The starting design was a 74-residue minibinder that laid two helices against Vibrio cytochrome b562.

Target sequence: MIRAMTVFLIGITMASSVWAHGDLGDTMKQMKSAFRDAAQAKSVASMKAAVADLSTLVEQSKHHEYDGDDLTAYHKGLQELTQALDTVQSDLDNNQLEQAKNDLRKVDDLRREYHKKTR

Starting design: SDEEEDEEMEEFLEEAIEQLLEAIAEAIEAAEEEENEEEKAELLAIIRELIEILTIFLTMYMQFLAQRKARKNQ

Modelled complex:
């Protein structure tokens, strides 16, 4: 018998497979360049331009993986990470910038915990 | 080989996530110090966009780790 409430591991592996085999090399190179430009931005105008370029590349990457780019949530790990990211957004909405920085560190902590559990 | 591809993907995703976290933290610090309300609003919009991008990369990272673990268990 299958438990419908807890099982919806659908389609995600196929998107990742295409990512790993298809355009990874070219996409990775473009994304690394976009990240470097964003990290080196020294003005609001330069930062906006770099982030727009990065957003475009990310959207193009989704198109390359459309054979299953439906992101399937993974259990508690993804739920916890999503809640932590929502908390950072809420901090920003409430002008709690110091708290947003603190909560951003918790996001990284959760990522590292997940990595340990999936070794 | 599959192992080399996994290592390259993991390194890319981890580097991307680390650079996004640093960029977001730096942008938040800049927003804290910005006195011009229009400039501050632009920085906050950039921060929100970066967080959306970070969310996508974190999701891809978790999917990658889950897939790798599933392959190792076979």
């Amino acid at each position: 018998m299958i438990r419908a409430m807890t099982v919806f591991l659908i389609g995600i592996t196929m998107a990742s497979s295409v990512w790993a085999h298809g355009d990874l090399g070219d996409t990775m190179k473009q994304m690394k360049s976009a990240f470097r430009d964003a990290a080196q931005a020294k003005s609001v105008a330069s930062m906006k331009a770099a982030v727009a370029d990065l957003s475009t590349l990310v959207e193009q990457s989704k198109h390359h993986e459309y054979d299953g780019d439906d992101l399937t949530a993974y259990h508690k790990g993804l739920q916890e990470l999503t809640q932590a990211l929502d908390t950072v957004q809420s901090d920003l909405d409430n002008n709690q910038l110091e708290q947003a920085k603190n909560d951003l560190r918790k996001v990284d902590d959760l990522r590292r915990e997940y990595h340990k559990k999936t070794r | 080989s599959d192992e080399e591809e996994d290592e390259e993907m993991e390194e890319f995703l981890e580097e991307a996530i680390e650079q996004l976290l640093e960029a977001i933290a730096e942008a938040i610090e800049a927003a804290e110090e910005e006195e011009n309300e229009e400039e501050k609003a632009e920085l906050l919009a950039i921060i929100r966009e970066l967080i959306e991008i970070l969310t996508i990369f974190l999701t891809m990272y978790m999917q990658f780790l889950a897939q790798r673990k599933a392959r190792k268990n076979q």

Binder helix 1 ran from target W19 and M28 past F35 and L104 to L97 and K101. Helix 2 returned from target V44 along V58, L85 and L81 to Y74 and Y114. All structures here were predicted, and the outcomes were computed at the interface rather than measured.

## Trial 1: F12M/I56D

Binder F12 lay against target M28 and K32, and I56 against target V58 and K62. Predicted binding was essentially unchanged, so the start remained the running best. M12 kept its partners and added target W19, while D56 kept only V58. The flexible methionine may have been an adequate substitute for the ring.

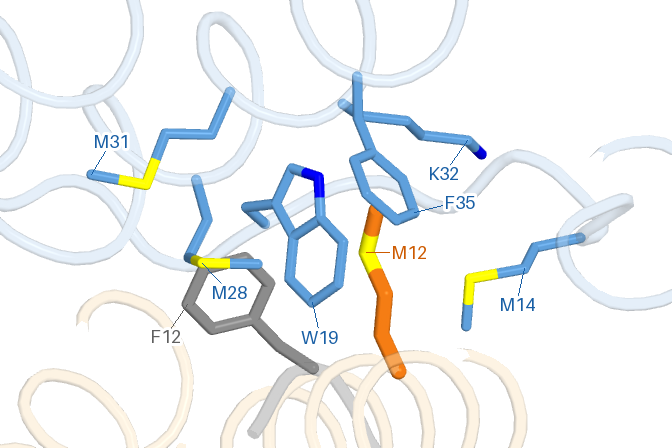
F12M, with the old side chain gray, the new one orange, and target residues including W19, M28 and K32 blue. The close-ups each come from a single predicted structure, whose polar contacts are dashed; the text follows the consensus of the predictions, so the two can differ.

## Trial 2: F12I/L44M/I51Y/K72E

Binder F12 touched target M28 and K32, and I51 touched target Q89; L44 only grazed the target and K72 had no steady partner. Predicted affinity was far lower, and the edits were dropped. I12 lost K32, M44 met target L97, and Y51 spread across target L85 to L92. Helix 1 lost contacts around target K101, so the added bulk may have disturbed the neighbouring fit.

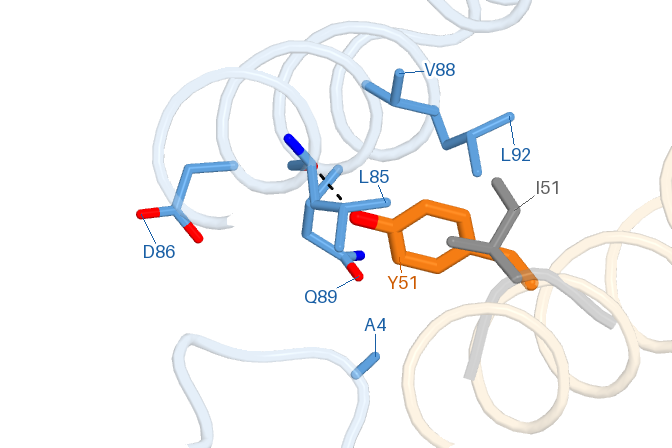
I51Y beside target L85, V88, Q89 and L92.

## Trial 3: A31Q/L58E

Binder A31 brushed target L97, while L58 sat against target L81, L85 and R111. The pair was predicted to destabilize the complex and was discarded. Q31 remained marginal, but E58 lost L85 and lay near target D108. Placing a carboxylate between leucines and a like charge was the likely cost.

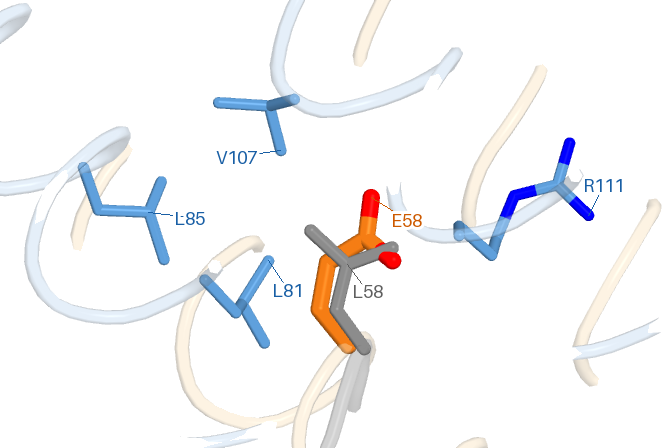
L58E among target L81, L85, V107 and R111.

## Trial 4: L21I/E42Y/L43M/E49F

Binder L21 contacted target L104 and D108, E42 and E49 met target V44 and V51 respectively, and L43 had no steady partner. Predicted affinity stayed about level, and nothing was carried forward. I21 kept its contacts and F49 added target M47, but Y42 left V44. Gains and losses may have cancelled.

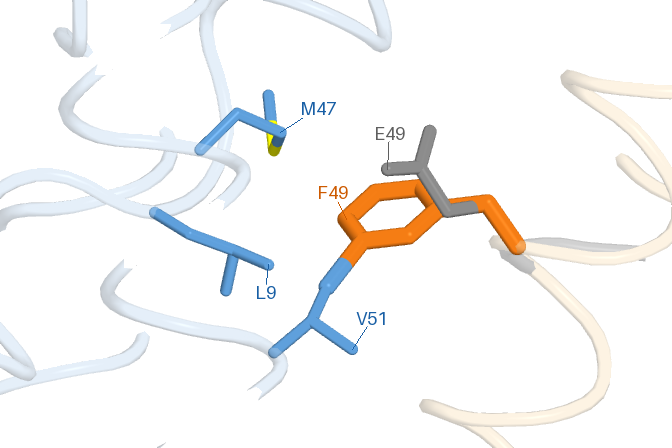
E49F near target M47 and V51, with the old binder overlaid on the new pose.

## Trial 5: L44F/L54V

Both binder leucines made only glancing contact, L44 around target L97 and L54 with target L85 and L104. The variant was expected to be a weaker binder and was set aside. F44 engaged L97, V54 stayed marginal, and binder E32 lost its hydrogen bond to the target E98 backbone. These contacts did not clearly explain the decline.

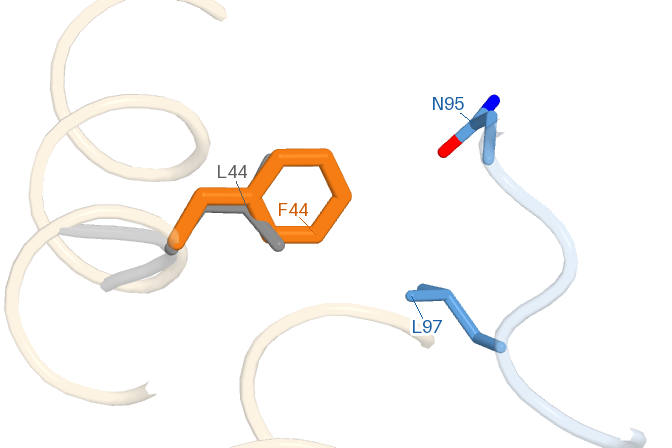
L44F near target N95 and L97, with the old binder overlaid on the new pose.

## Trial 6: L20V/I28A/Y61R/L65A

Binder L20 touched target F35, and I28 touched target L97, A100 and K101. Binder Y61 rested on target R111, and L65 on target Y114 and H115. Predicted binding was greatly reduced, leaving the start in place. V20 nearly lost F35, A28 lost A100, A65 touched target Y74 instead, and R61 traded R111 for a hydrogen bond to H115. Stripping hydrophobic surface from several patches probably loosened the fit.

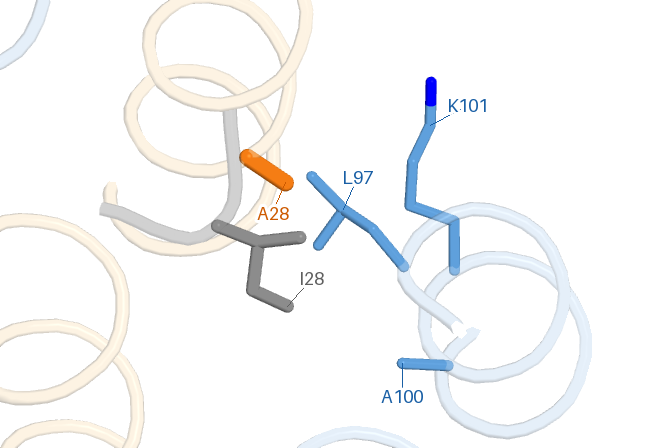
I28A facing target L97, A100 and K101.

## Trial 7: I46E/Q63A

Binder I46 lay against target M47 and K48, and Q63 against target Y74. Predicted binding improved, and this became the running best. Both new side chains only skimmed the target, but the pose shifted. Binder E15 and E26 formed salt bridges with target R36 and K42, and binder Y61 hydrogen-bonded to target R111. The benefit may have come from reseating the whole binder.

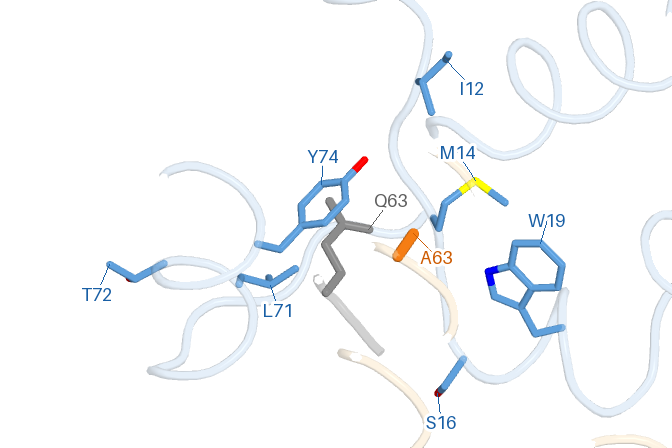
Q63A with target W19, L71, T72 and Y74.

## Trial 8: E32M/A63L

Binder E32 touched target L97, hydrogen-bonded to the backbone of the like-charged E98 and formed a salt bridge with K101. Binder A63 grazed target W19 and Y74. Predicted binding hardly moved, and neither edit was kept. M32 retained only nonpolar contact, while L63 reached target L24, S61, K62 and Y74. Lost salt bridges, including those of binder E15 and E26, may have offset the extra packing.

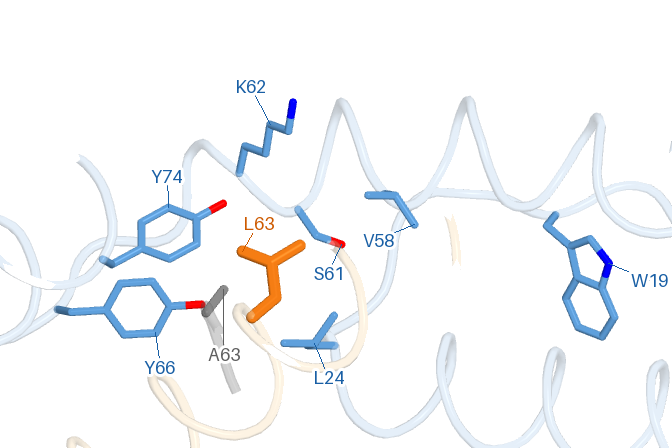
A63L among target L24, S61, K62 and Y74.

## Trial 9: A25L/A63Q

Binder A25 lightly touched target L104, as A63 did target W19 and Y74. With predicted affinity about the same, the running best stood. L25 engaged target K101 and L104, and Q63 hydrogen-bonded to Y74. Alanine at binder position 63 therefore seemed dispensable, although A25L could have masked a loss.

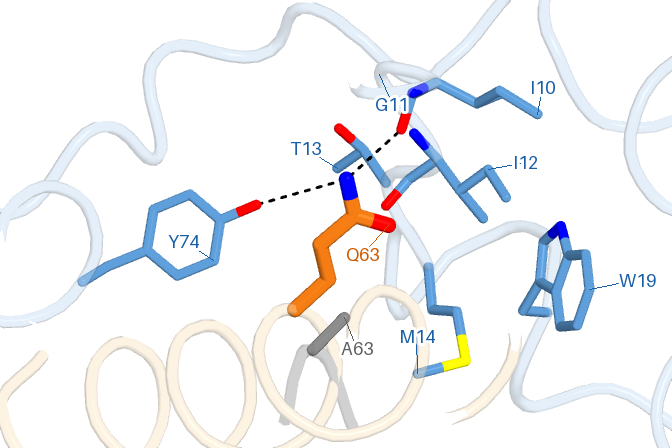
A63Q with target M14, W19 and Y74.

## Trial 10: I56V/M62E

Binder I56 made only faint contact, whereas M62 nestled among target Y74, G77, L78, L81 and Y114. The edits were predicted to destabilize the complex and were dropped. V56 met target L54, and E62 kept methionine's neighbours, adding a hydrogen bond to the L78 backbone. Removing water from a charge in this largely hydrophobic pocket probably cost more than that bond repaid.

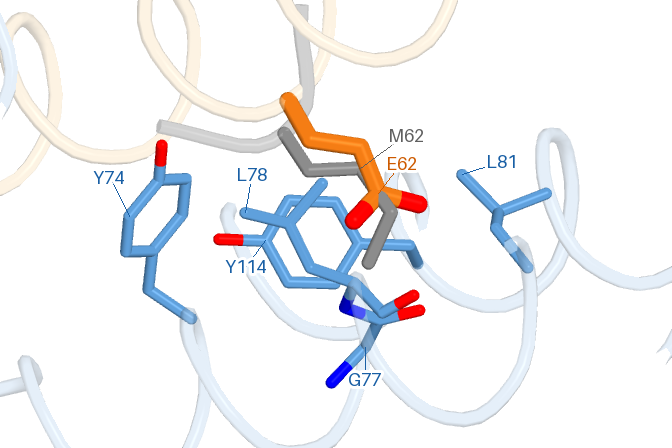
M62E among target Y74, L78, L81 and Y114.

## Trial 11: F64L/K69L

Binder F64 leaned on target W19, while K69 touched target T118 and hydrogen-bonded to the K117 backbone. Predicted binding was effectively unchanged, and the pair was not adopted. In a shifted pose, L64 met target M28 and L69 kept only T118. A new salt bridge from binder D6 to target K32 may have helped balance the losses.

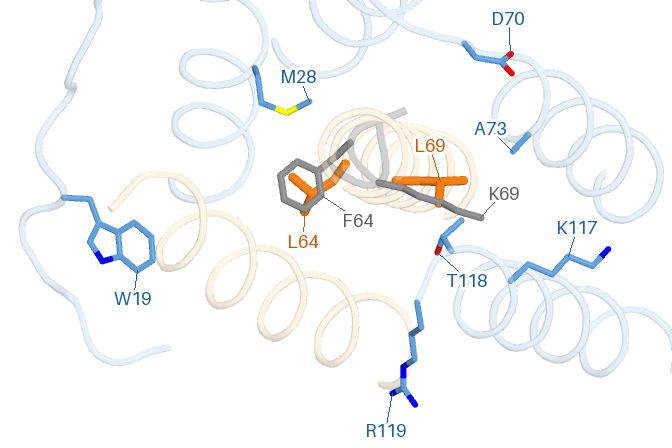
K69L and F64L with target W19, M28, K117 and T118.

## Trial 12: M9I/L21F/A27T/M60F

Binder M9 and M60 both touched target W19 and M28, with M60 also reaching V58. Binder L21 contacted target L104 and D108, and A27 had no steady partner. The result was expected to be a stronger binder and became the running best. F60 added target L54 and L57, F21 added target V107, I9 exchanged W19 for target L24, and T27 stayed free. The binder's N-terminus also engaged the target H21 loop. The rings plausibly filled hydrophobic space better, though no edit was isolated.

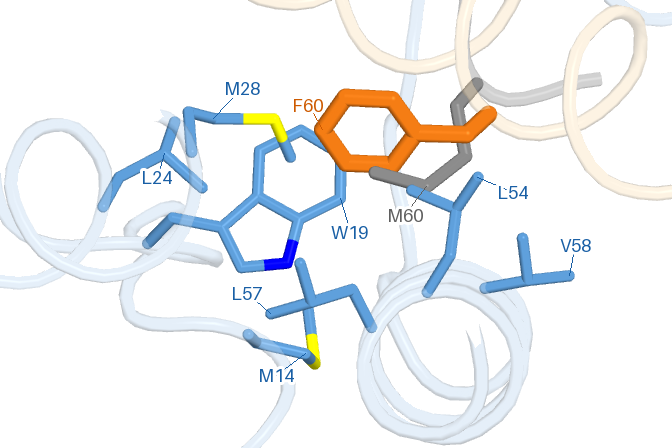
M60F among target W19, M28, L54, L57 and V58.

## Trial 13: I9Q/E18Q/T55A/F57W

Binder I9 touched target L24 and M28, T55 met target L85, and F57 spanned target F35, V51 and L54; binder E18 was free. Predicted affinity fell, so the set was discarded. Q9 lost L24, A55 scarcely reached L85, and W57 kept only F35. Thinner hydrophobic packing was a likely cause, with tryptophan perhaps the wrong shape for its site.

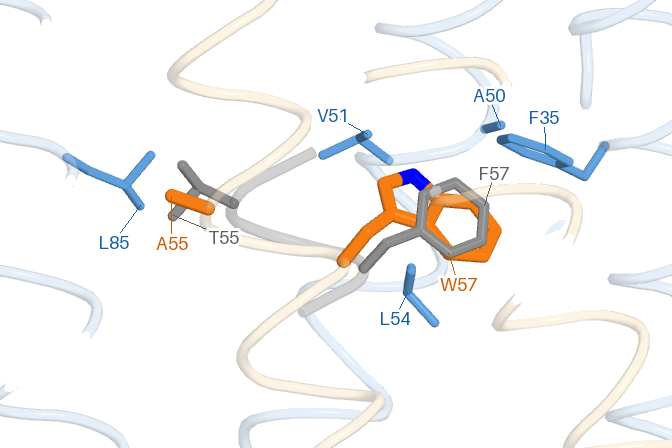
F57W and T55A with target F35, V51, L54 and L85.

## Trial 14: E52H/F57Y/A66V/K69R

Binder E52 formed a salt bridge with target K48, and F57 contacted target F35, V51 and L54. Binder A66 and K69 touched target Y74 and T118 respectively. Predicted binding was reduced, and the running best held. As the pose shifted, V66 gained neighbours and R69 paired with target D70, but H52 lost the salt bridge and Y57 kept only F35. Like tryptophan, tyrosine may have fitted that nonpolar site poorly.

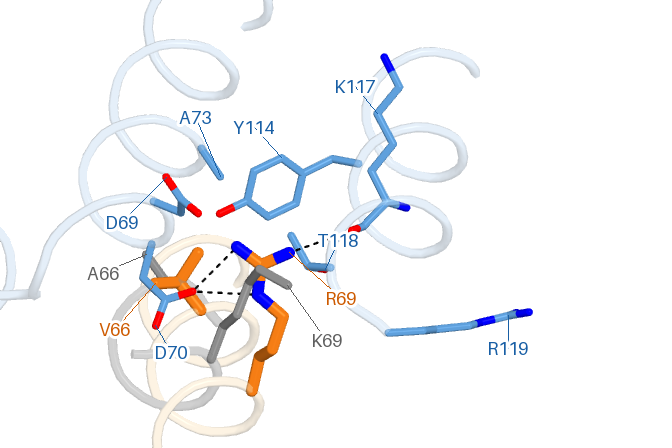
K69R and A66V near target D70, Y114, K117 and T118.

## Trial 15: D2Q/F21L/E32A/F60M

Binder D2 touched target H21, and E32 paired with target K101. Binder F21 and F60 occupied the patches around target V107 and L57. This variant was expected to bind more weakly and was not kept. Q2 disengaged, A32 lost the salt bridge, L21 lost V107, and M60 lost target W19 and L57 while gaining M31. This supported a role for the two rings without separating it from the other edits.

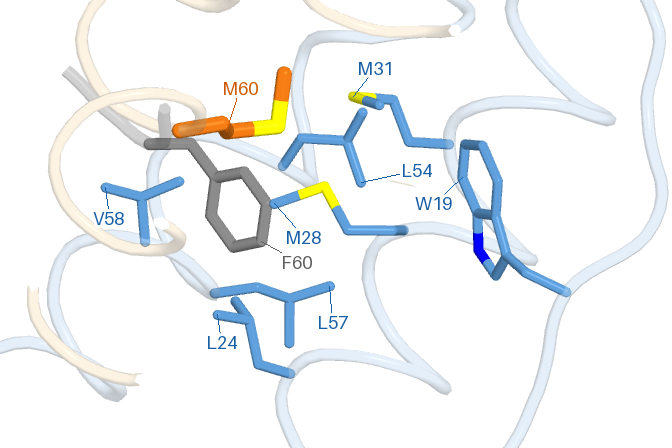
F60M among target W19, M28, M31, L54 and L57.

## Trial 16: I53M/K72R

Binder I53 rested on target M47 and K48, while K72 brushed target R119. Predicted affinity was lower, and both edits were dropped. M53 exchanged K48 for target V51, and R72 found no steady partner. Branched isoleucine may have seated helix 2 better, but the contacts gave no firm explanation.

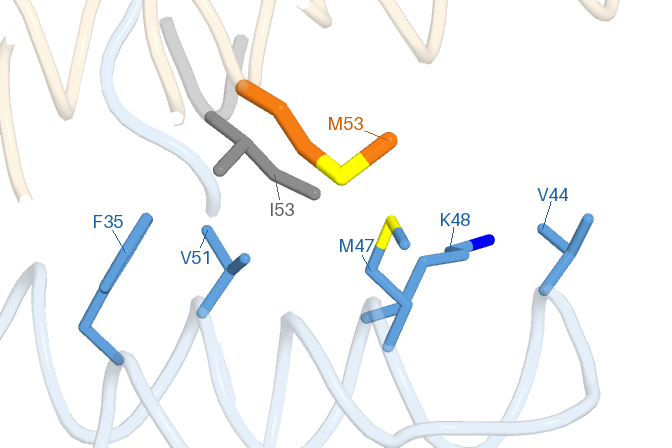
I53M beside target M47, K48 and V51.

## Trial 17: L44V/L50A/T59G/A66Y

Binder L44 grazed target L97, while L50, T59 and A66 contacted target V44, V58 and Y74 respectively. Predicted binding remained about the same, as did the choice of running best. The pose shifted, the smaller residues made little contact, and binder Y66 spread over target A73, Y74 and T118, possibly compensating. Contacts with the target H21 loop disappeared, suggesting that they were replaceable.

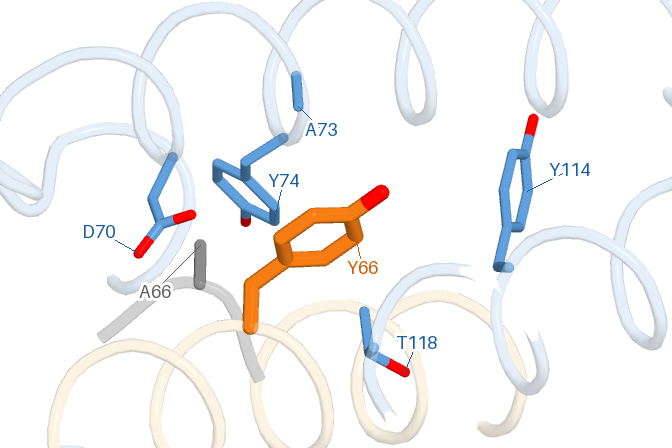
A66Y near target A73, Y74 and T118.

## What the predictions favor

The overall best was the trial 12 design, carrying M9I/L21F/A27T/I46E/M60F/Q63A. It had a confidently modelled interface and was expected to be a much stronger binder than the start.

Final design: SDEEEDEEIEEFLEEAIEQLFEAIAETIEAAEEEENEEEKAELLAEIRELIEILTIFLTFYMAFLAQRKARKNQ

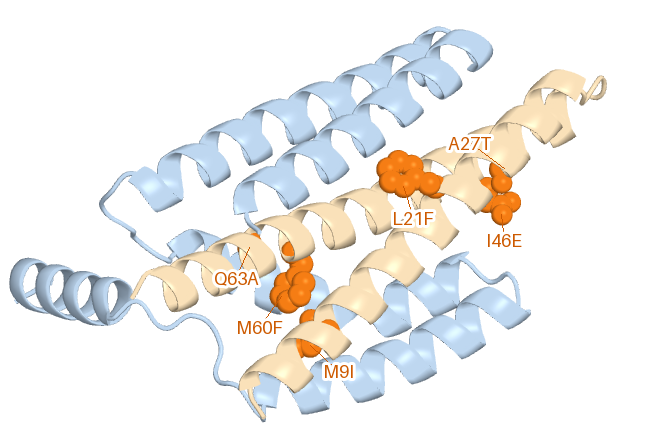
The final complex, with the target pale blue, the binder pale orange and side chains that differ from the start as orange spheres.

The predictions favored broad hydrophobic contact along both helices, though grouped edits left each position's share uncertain. Phenylalanine appeared to suit binder position 60 against target W19, M28, L54, L57 and V58, position 21 against target L104 and V107, and position 57 against target F35, V51 and L54. Uncharged, nonpolar L58 and M62 on the binder suited the surface around target L81. Binder E32 and E52 complemented target K101 and K48, while binder positions 63, 64 and 69 seemed more tolerant.

The changes to avoid, judging by the weaker predicted binders, were acids at binder positions 58 and 62, tryptophan or tyrosine at 57, extra bulk at 44 and 51, and joint trimming of L20, I28 and L65 alongside replacement of Y61. New hydrogen bonds and salt bridges did not reliably improve predicted binding when the hydrophobic fit suffered.